Mutations in a nanobody modelled against a bacterial Bro-N domain-containing protein

The starting design was a 124-residue nanobody (VHH), modelled with its CDR3 loop lying along a strand of the target, a bacterial Bro-N domain-containing protein, and its framework against the target's N-terminal helix. All structures and outcomes described here came from computation, and none was measured in an experiment. Residues are numbered sequentially along each chain, not by an antibody convention.

Target sequence: MTQQNAIKIFEEKKVRTVWDSETEEWYFSIVDVIAVLTDSDNPRRYWSDLKRKLSKEGSQLYAKIVQLKMPSGDGKYYKTDVATTEQLFRLIQSFLSL

Starting design: QVQLVESGGGLVQTGDSLRLSCAASGRTSSIYAMGWFRQAPGKERELVAAIDWSDGSTYYADFAKGRFTISRDNAKNMLYLRMSSLKPEDTAVYYCAAAASGFEGGYLVLKTYWGQGTQVTVSS

Predicted structure:
Amino acid sequence: MTQQNAIKIFEEKKVRTVWDSETEEWYFSIVDVIAVLTDSDNPRRYWSDLKRKLSKEGSQLYAKIVQLKMPSGDGKYYKTDVATTEQLFRLIQSFLSL
Amino acid sequence: QVQLVESGGGLVQTGDSLRLSCAASGRTSSIYAMGWFRQAPGKERELVAAIDWSDGSTYYADFAKGRFTISRDNAKNMLYLRMSSLKPEDTAVYYCAAAASGFEGGYLVLKTYWGQGTQVTVSS
């Protein structure tokens, strides 16, 4: 555990979620998860770069990523890349390979 | 939903050892990290040591390395800080902290819960 990671553990954070009653699954904003799990100062760019890498590799994980409308800081809803817990687990393995 | 109660503080002399304890209750299954902070008069609260609940990795501030040991008892939901070779500069209120997750209003929220603190005073 690094010093920066240790300090960040105790910073309060929020991750946007939505419950889908048809699939009975929670979906999570991927950018919000990246902000929590990485040291990146720019989680949106981190995700954009990771998407590009996954797309170039022909990853089935990239092909299954969906968008849902989620609220932002201005209160308006925007299409946001989301993932289930299973998809997040696979994405975390991709984070470690970068 | 997570409550933390510290104990074990007190007045000791330079060179003494002391063990702080923190009992966690409530929604303890949501805890993903715990740690100890301290705050001396006129200073900002600072991280002393932390432990990651998922892999058990630890962190120590430079002033704590070699003198302090963080440990846990998962079965009892207890966190400990063993402090040895205490110095007057270690005088502070020591706080237990728990990082925990929960769902609130369409968000996964990562919150930090704090105990009320235990005073450690090291006399020369």
């Amino acid at each position: 555990m690094t010093q920066q990671n240790a300090i960040k553990i105790f910073e309060e954070k929020k991750v946007r979620t939505v419950w889908d009653s048809e699939t009975e699954e929670w979906y999570f904003s991927i950018v919000d998860v990246i902000a929590v799990l990485t040291d990146s100062d720019n989680p949106r760019r981190y995700w954009s770069d990771l998407k590009r890498k996954l797309s170039k590799e022909g990853s089935q994980l990239y092909a299954k990523i969906v968008q849902l409308k989620m609220p932002s800081g201005d209160g308006k809803y925007y299409k946001t890349d989301v993932a289930t817990t299973e998809q997040l687990f696979r994405l975390i393995q991709s984070f470690l390979s970068l | 939903q997570v409550q933390l109660v510290e104990s074990g503080g007190g007045l000791v002399q330079t060179g003494d050892s002391l063990r702080l304890s923190c009992a966690a209750s409530g929604r303890t299954s949501s805890i993903y990290a715990m740690g100890w902070f301290r705050q001396a008069p006129g200073k900002e609260r600072e991280l002393v040591a932390a432990i990651d609940w998922s892999d058990g990795s630890t962190y120590y501030a430079d002033f704590a390395k070699g003198r302090f040991t963080i440990s846990r008892d998962n079965a009892k939901n207890m966190l400990y800080l063993r402090m040895s070779s205490l110095k007057p500069e270690d005088t502070a209120v020591y706080y237990c902290a728990a990082a925990a997750s929960g769902f609130e209003g369409g968000y996964l929220v990562l919150k930090t819960y704090w105990g009320q603190g235990t005073q450690v005073t090291v006399s020369s």

In CDR3, Gly106, Leu108 and Leu110 formed backbone hydrogen bonds with target Thr17, Val15 and Lys13, respectively, pairing with the strand much as in a β-sheet. Binder Tyr107 and Val109 lay against target Lys14, while binder Phe103 reached Thr17, Trp26 and Phe28. On the target helix, Phe10 was surrounded by binder Phe37, Ala50, Ala97, Ala99 and Thr112. Binder Ala33 met Ile9, Leu47 met Ala6, and Tyr59 covered the target's N-terminus. Each new design was made from, and compared with, the best design so far.

The first design carried G102F, which improved predicted binding. Neither the glycine nor the phenylalanine at this CDR3 position kept a steady contact with the target, so the contacts did not explain the gain. Replacing glycine restricts the backbone and may have steadied the loop. The mutation was carried forward.

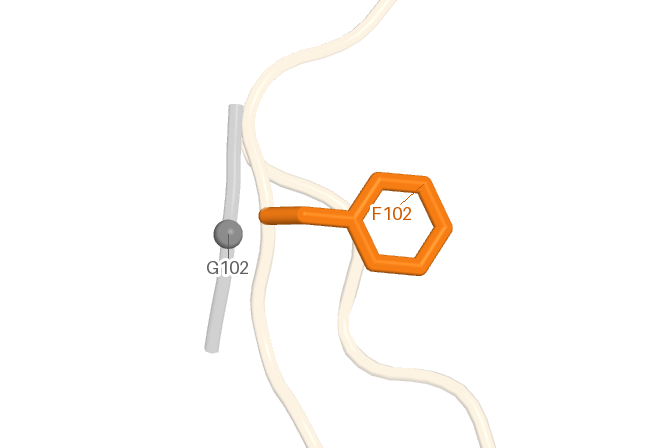
G102F, with the old side chain in gray and the new one in orange; target residues, blue in the close-ups, are too distant to appear here. Here and below, any dashes link polar atoms that lie close in one sampled model; only those that persist from model to model count as bonds in the text.

In the next design, L110W raised predicted binding. The leucine in CDR3 had rested against target Lys13 and Val36. Tryptophan kept these contacts and the backbone hydrogen bond to Lys13, and also reached Val15. Elsewhere, binder Tyr32 gained a hydrogen bond to the backbone of target Ile9, and binder Ala99 settled against that residue. The broad indole ring probably covered the nonpolar surface of the valines and the lysine's aliphatic stem more fully. Trp110 was retained.

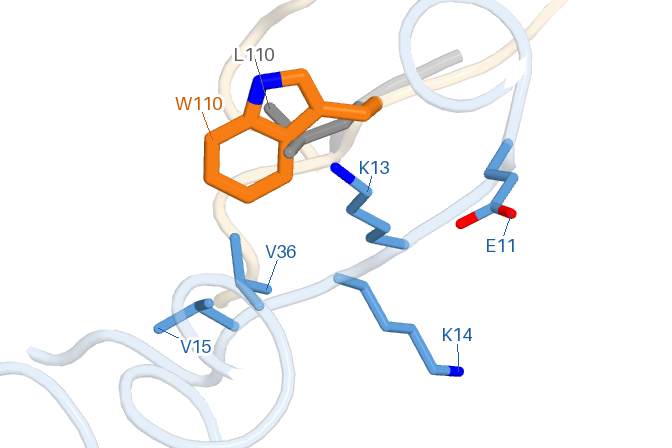
L110W among target Glu11, Lys13, Lys14, Val15 and Val36.

For K111R, the prediction was no appreciable difference. Lysine and arginine at this CDR3 position both only grazed target Glu12, so one positive charge replaced another at the edge of the interface. Binder Phe103 gained contact with target Trp26, while binder Trp110 lost contact with Val36. Lys111 stayed.

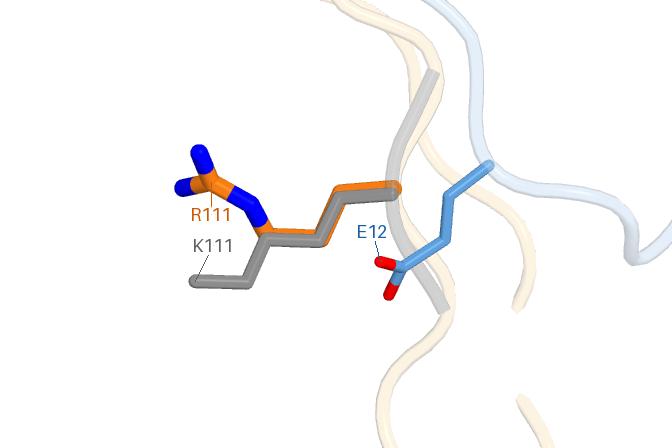
K111R beside target Glu12.

E104D/V109I/W110S was predicted to disfavor complex formation strongly. The model could not place this variant with confidence, so its contacts were unknown. Of the original CDR3 residues, Glu104 had made no lasting contact, Val109 had brushed target Lys13 and Lys14, and Trp110 had covered Lys13, Val15 and Val36. Trading the large ring for a small polar serine was a plausible cause, although the mutations were not separated. None was kept.

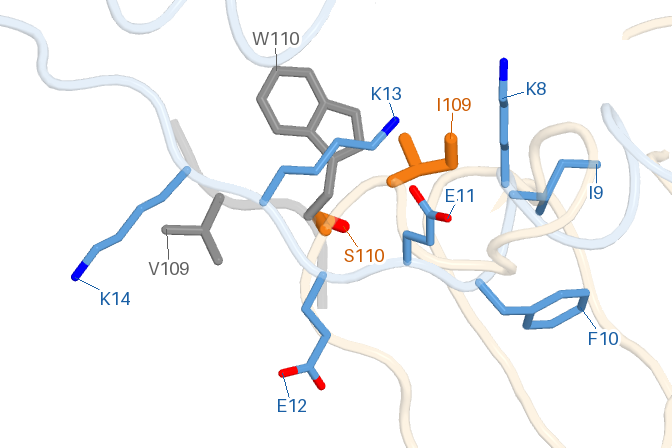
W110S and V109I, overlaid on the earlier pose, near target Lys8 through Lys14.

L108Y made predicted binding much weaker. Leu108 had sat in the middle of the paired CDR3 segment, its backbone hydrogen-bonded to target Val15, and the tyrosine variant yielded no reliable pose. Because a side-chain change leaves those backbone groups available, the earlier contacts did not account for the result. The mutation was not adopted in this design.

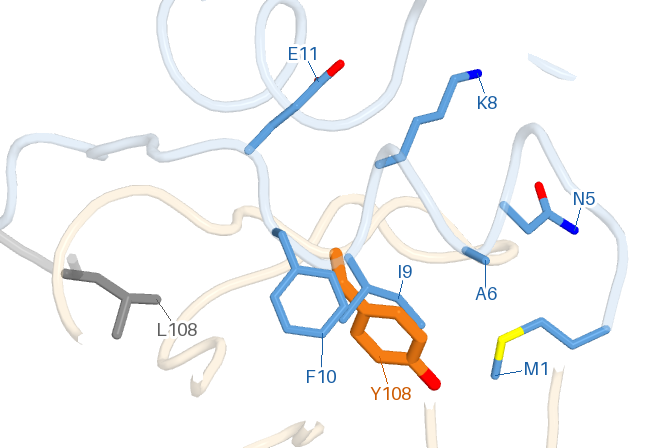
L108Y, overlaid on the earlier pose, near target Met1, Asn5, Ala6 and Lys8 through Glu11.

Another design carried A99V, which worsened predicted binding. Valine met target Ile9 and Phe10 just as alanine had at this CDR3 position. Binder Phe103 gained Trp26 and Trp110 lost Val36, but the same exchange had accompanied the neutral K111R. More distinctive was the loss of the hydrogen bond from binder Tyr32 to the Ile9 backbone, which the branched valine may have disturbed. Ala99 was kept.

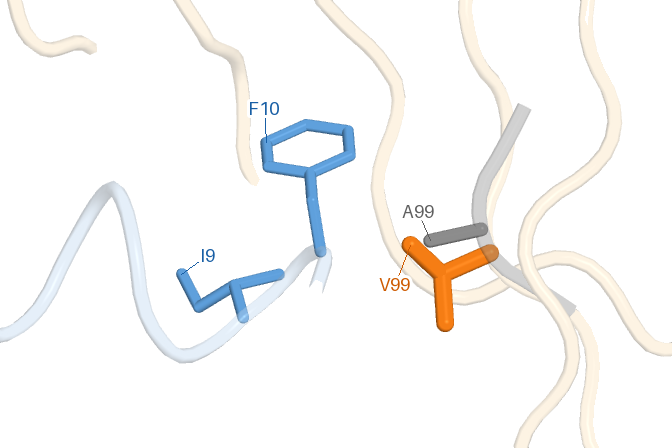
A99V against target Ile9 and Phe10.

In CDR2, Y59W kept predicted binding about steady. Tyrosine had lain across target Met1, Thr2, Gln3 and Ala6, whereas tryptophan held only Met1 and Ala6. Binder Phe103 again gained Trp26 as Trp110 lost Val36. Either aromatic ring seemed adequate for this end of the target helix, and the larger one added nothing. Tyr59 remained.

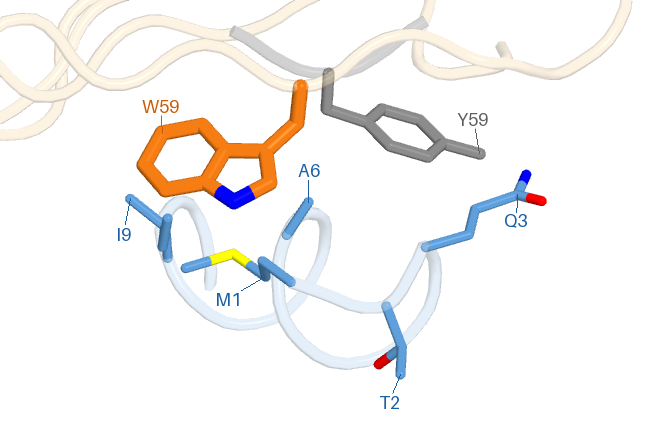
Y59W near target Met1, Thr2, Gln3, Ala6 and Ile9.

For Y32T/G106N/L108Y, the prediction was better binding. In CDR1, Thr32 gave up the tyrosine's hydrogen bond to target Ile9 and made no steady contact. In CDR3, Asn106 preserved the glycine's backbone bonds to Thr17, and Tyr108 kept the bond to Val15 while resting its ring against Phe28. Binder Phe103 also gained Trp26, and Val109 closed on Lys14. Fuller coverage of the target's aromatic patch may have helped, but no single mutation could be credited. Since L108Y alone had fared so poorly, its effect appeared to depend on one or both of its partners. All three were carried forward.

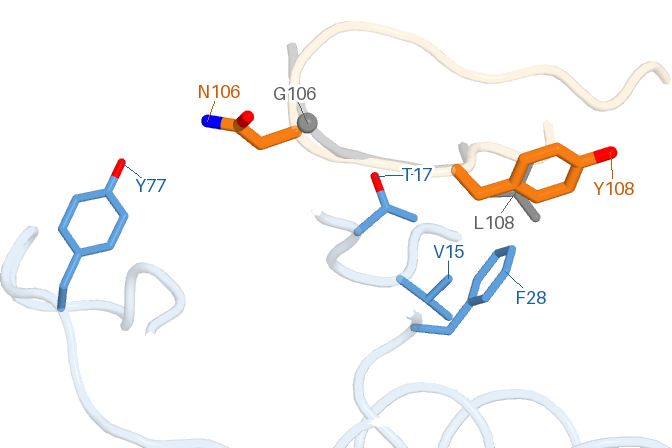
L108Y and G106N with target Val15, Thr17, Phe28 and Tyr77.

A98T/G105L/Y108D was predicted to disfavor complex formation sharply. No dependable pose emerged. Beforehand, CDR3 residues Ala98 and Gly105 had only skimmed target Phe10 and Thr17, respectively, while Tyr108 had engaged Val15 and Phe28. A short, charged aspartate would be a poor partner for that nonpolar surface, but added bulk at the other positions could also have distorted the loop. The design was discarded.

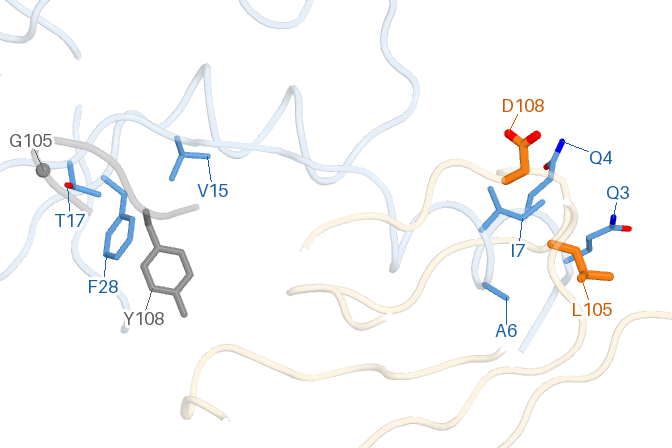
Y108D and G105L, overlaid on the earlier pose, near target Gln3, Gln4, Ala6, Ile7, Val15, Thr17 and Phe28.

D52T/Y59I/Y108R made predicted binding weaker. In CDR2, Thr52 lightly touched target Met1, as aspartate had, and also Ile9, while Ile59 kept Met1, Thr2 and Ala6 but missed Gln3. In CDR3, Arg108 retained the backbone bond to Val15 and the contact with Phe28, as its long stem and flat guanidinium group might allow. Binder Leu47 lost Ala6. Thinner coverage of the helix or the new charge beside Phe28 could have been responsible, and the mutations were dropped together.

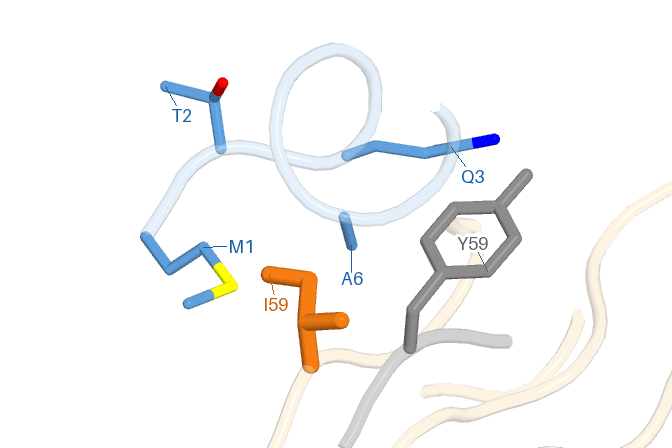
Y59I near target Met1, Thr2, Gln3 and Ala6.

The following design carried W110R, which greatly worsened predicted binding. Tryptophan had been bonded through its backbone to target Lys13 and had rested on Lys13 and Val15. Arginine held no steady contact, and the nanobody shifted to a different pose. A flexible, positively charged side chain presumably suited neither the nonpolar valine nor the neighboring lysines. This single mutation supported the earlier suspicion about W110S, and Trp110 was kept.

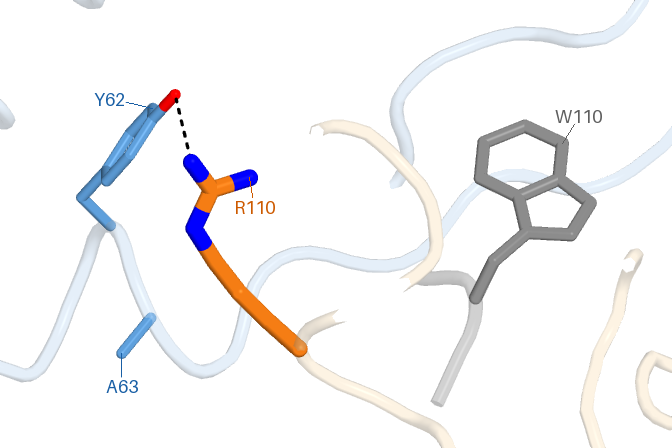
W110R, with the old binder overlaid on the new pose, near target Tyr62 and Ala63.

Applied to the updated design, K111R held predicted binding level. Both side chains again made only glancing contact with target Glu12, and no other contact changed. The opposite charges apparently did not form a close pair that arginine could strengthen. The best design so far was unchanged.

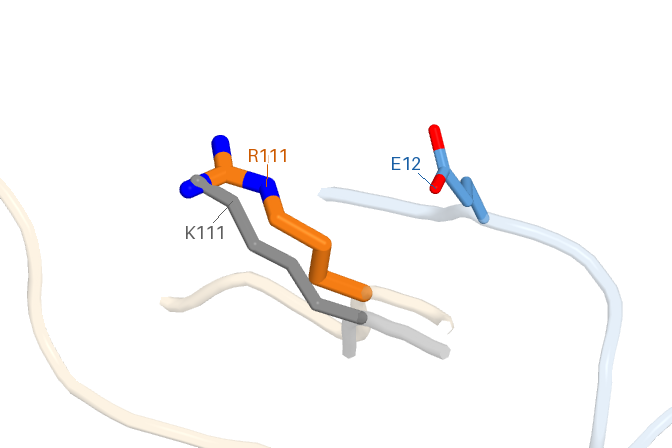
K111R and the neighboring target Glu12.

For A99V/A100S/K111R, the prediction was little difference. Within CDR3, Val99 kept the alanine's contacts with target Ile9 and Phe10, position 100 had no steady partner as either alanine or serine, and position 111 stayed at the fringe of Glu12. Binder Thr112 lost its packing against Phe10 at no evident net cost. These conservative mutations were not carried forward.

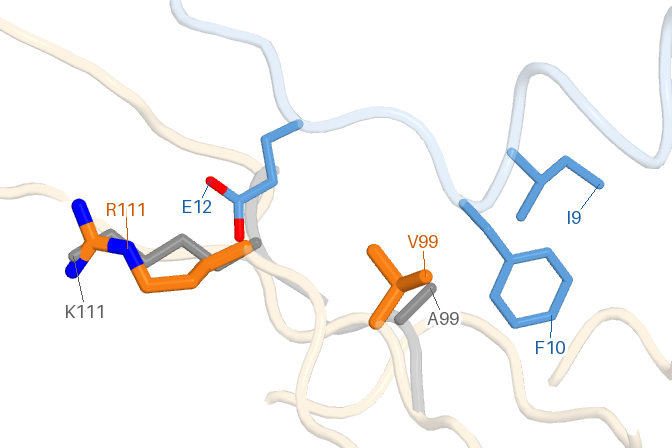
A99V and K111R with target Ile9, Phe10 and Glu12.

A99V on its own was predicted to leave complex formation essentially unaffected. Valine again met target Ile9 and Phe10, and nothing else changed. The contrast with its earlier penalty fitted the idea that it had disturbed the hydrogen bond of binder Tyr32, a bond that the design with Thr32 no longer had to lose. Other differences between the backgrounds could also have mattered. Ala99 remained.

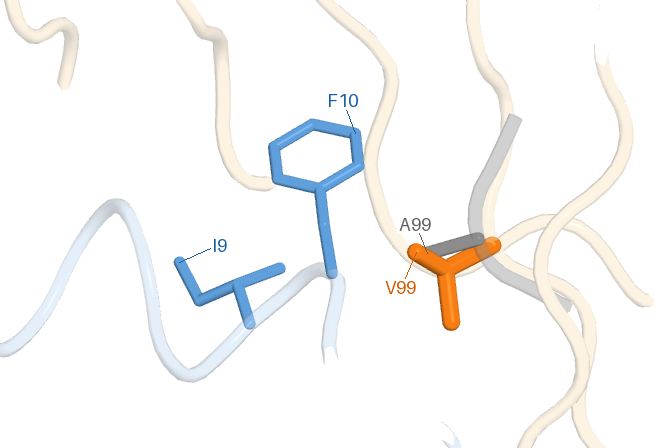
A99V next to target Ile9 and Phe10.

In CDR1, A33L made predicted binding weaker. Alanine had by then only grazed target Ile9 and Phe10, whereas leucine pressed against both and against Met1. Binder Tyr59 gained a hydrogen bond to Gln3, but binder Ala50 lost its contact with Phe10. The larger side chain may have nudged the helix and unseated Phe10, outweighing the added contacts. Ala33 was kept.

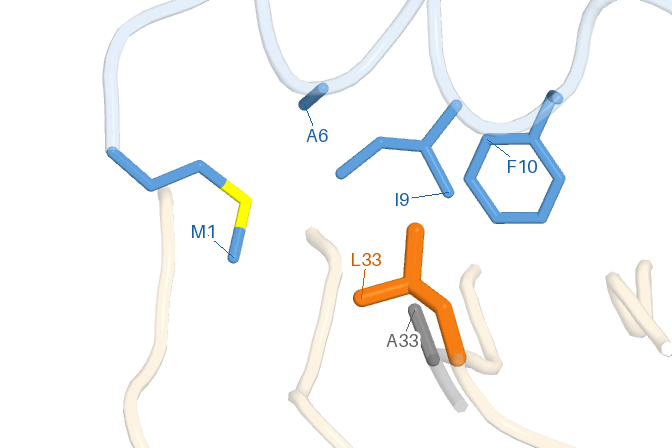
A33L among target Met1, Ala6, Ile9 and Phe10.

A further design carried W53L, which left predicted binding about where it was. Neither tryptophan nor leucine at this CDR2 position engaged the target steadily, consistent with a site outside the interface. The mutation was not adopted.

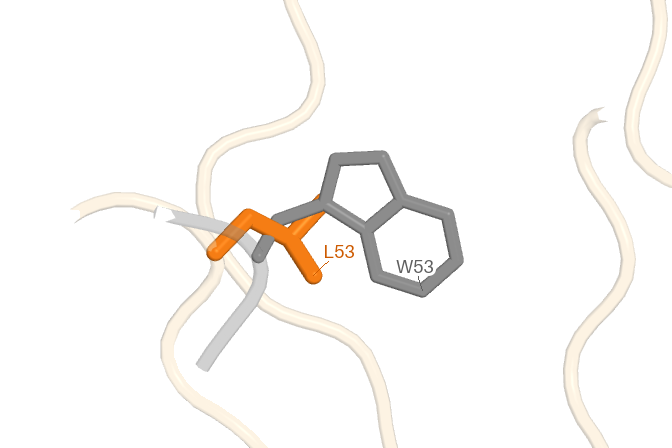
W53L, with no target residue near enough to be drawn.

The best design overall carried Y32T/G102F/G106N/L108Y/L110W. It was predicted to bind far better than the starting design, and its interface was modelled with confidence.

Final design: QVQLVESGGGLVQTGDSLRLSCAASGRTSSITAMGWFRQAPGKERELVAAIDWSDGSTYYADFAKGRFTISRDNAKNMLYLRMSSLKPEDTAVYYCAAAASFFEGNYYVWKTYWGQGTQVTVSS

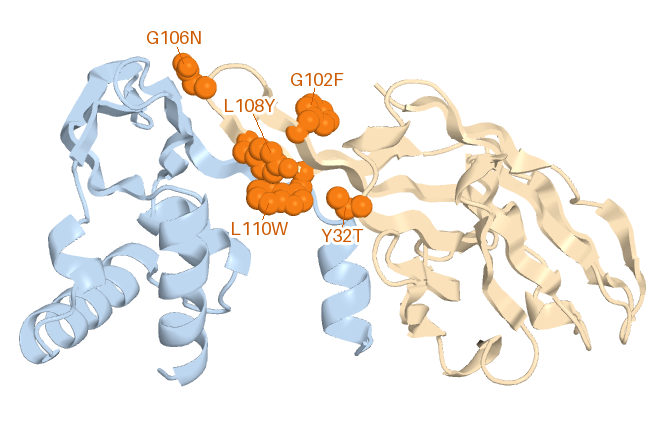
The final complex, with the target in pale blue, the binder in pale orange and the side chains that differ from the start as orange spheres.

Taken together, the predictions favored a CDR3 whose backbone at positions 106, 108 and 110 paired with target Thr17, Val15 and Lys13, with large side chains covering the adjoining nonpolar surface. The clearest preference was at binder position 110, where tryptophan outperformed leucine against Lys13 and Val15. Tyr108 lay against target Phe28 but was favored only in the company of Thr32 and Asn106. Binder Phe103 on Trp26 and Phe28, and Tyr107 along Lys14 to Arg16, completed this face, although neither was varied. Phenylalanine was preferred to glycine at position 102 without any steady contact.

At the target helix, the predictions favored a pocket for Phe10 built from binder Phe37, Thr112 and alanines at 50, 97 and 99, with a small neighbor at 33 and an aromatic ring at 59 over the N-terminus. The mutations tried at 53, 100 and 111 offered no gain, and valine at 99 was at best neutral. The predictions argued against extra bulk at 33 and arginine at 110 and, less certainly because other mutations accompanied them, against serine at 110 and charged side chains at 108.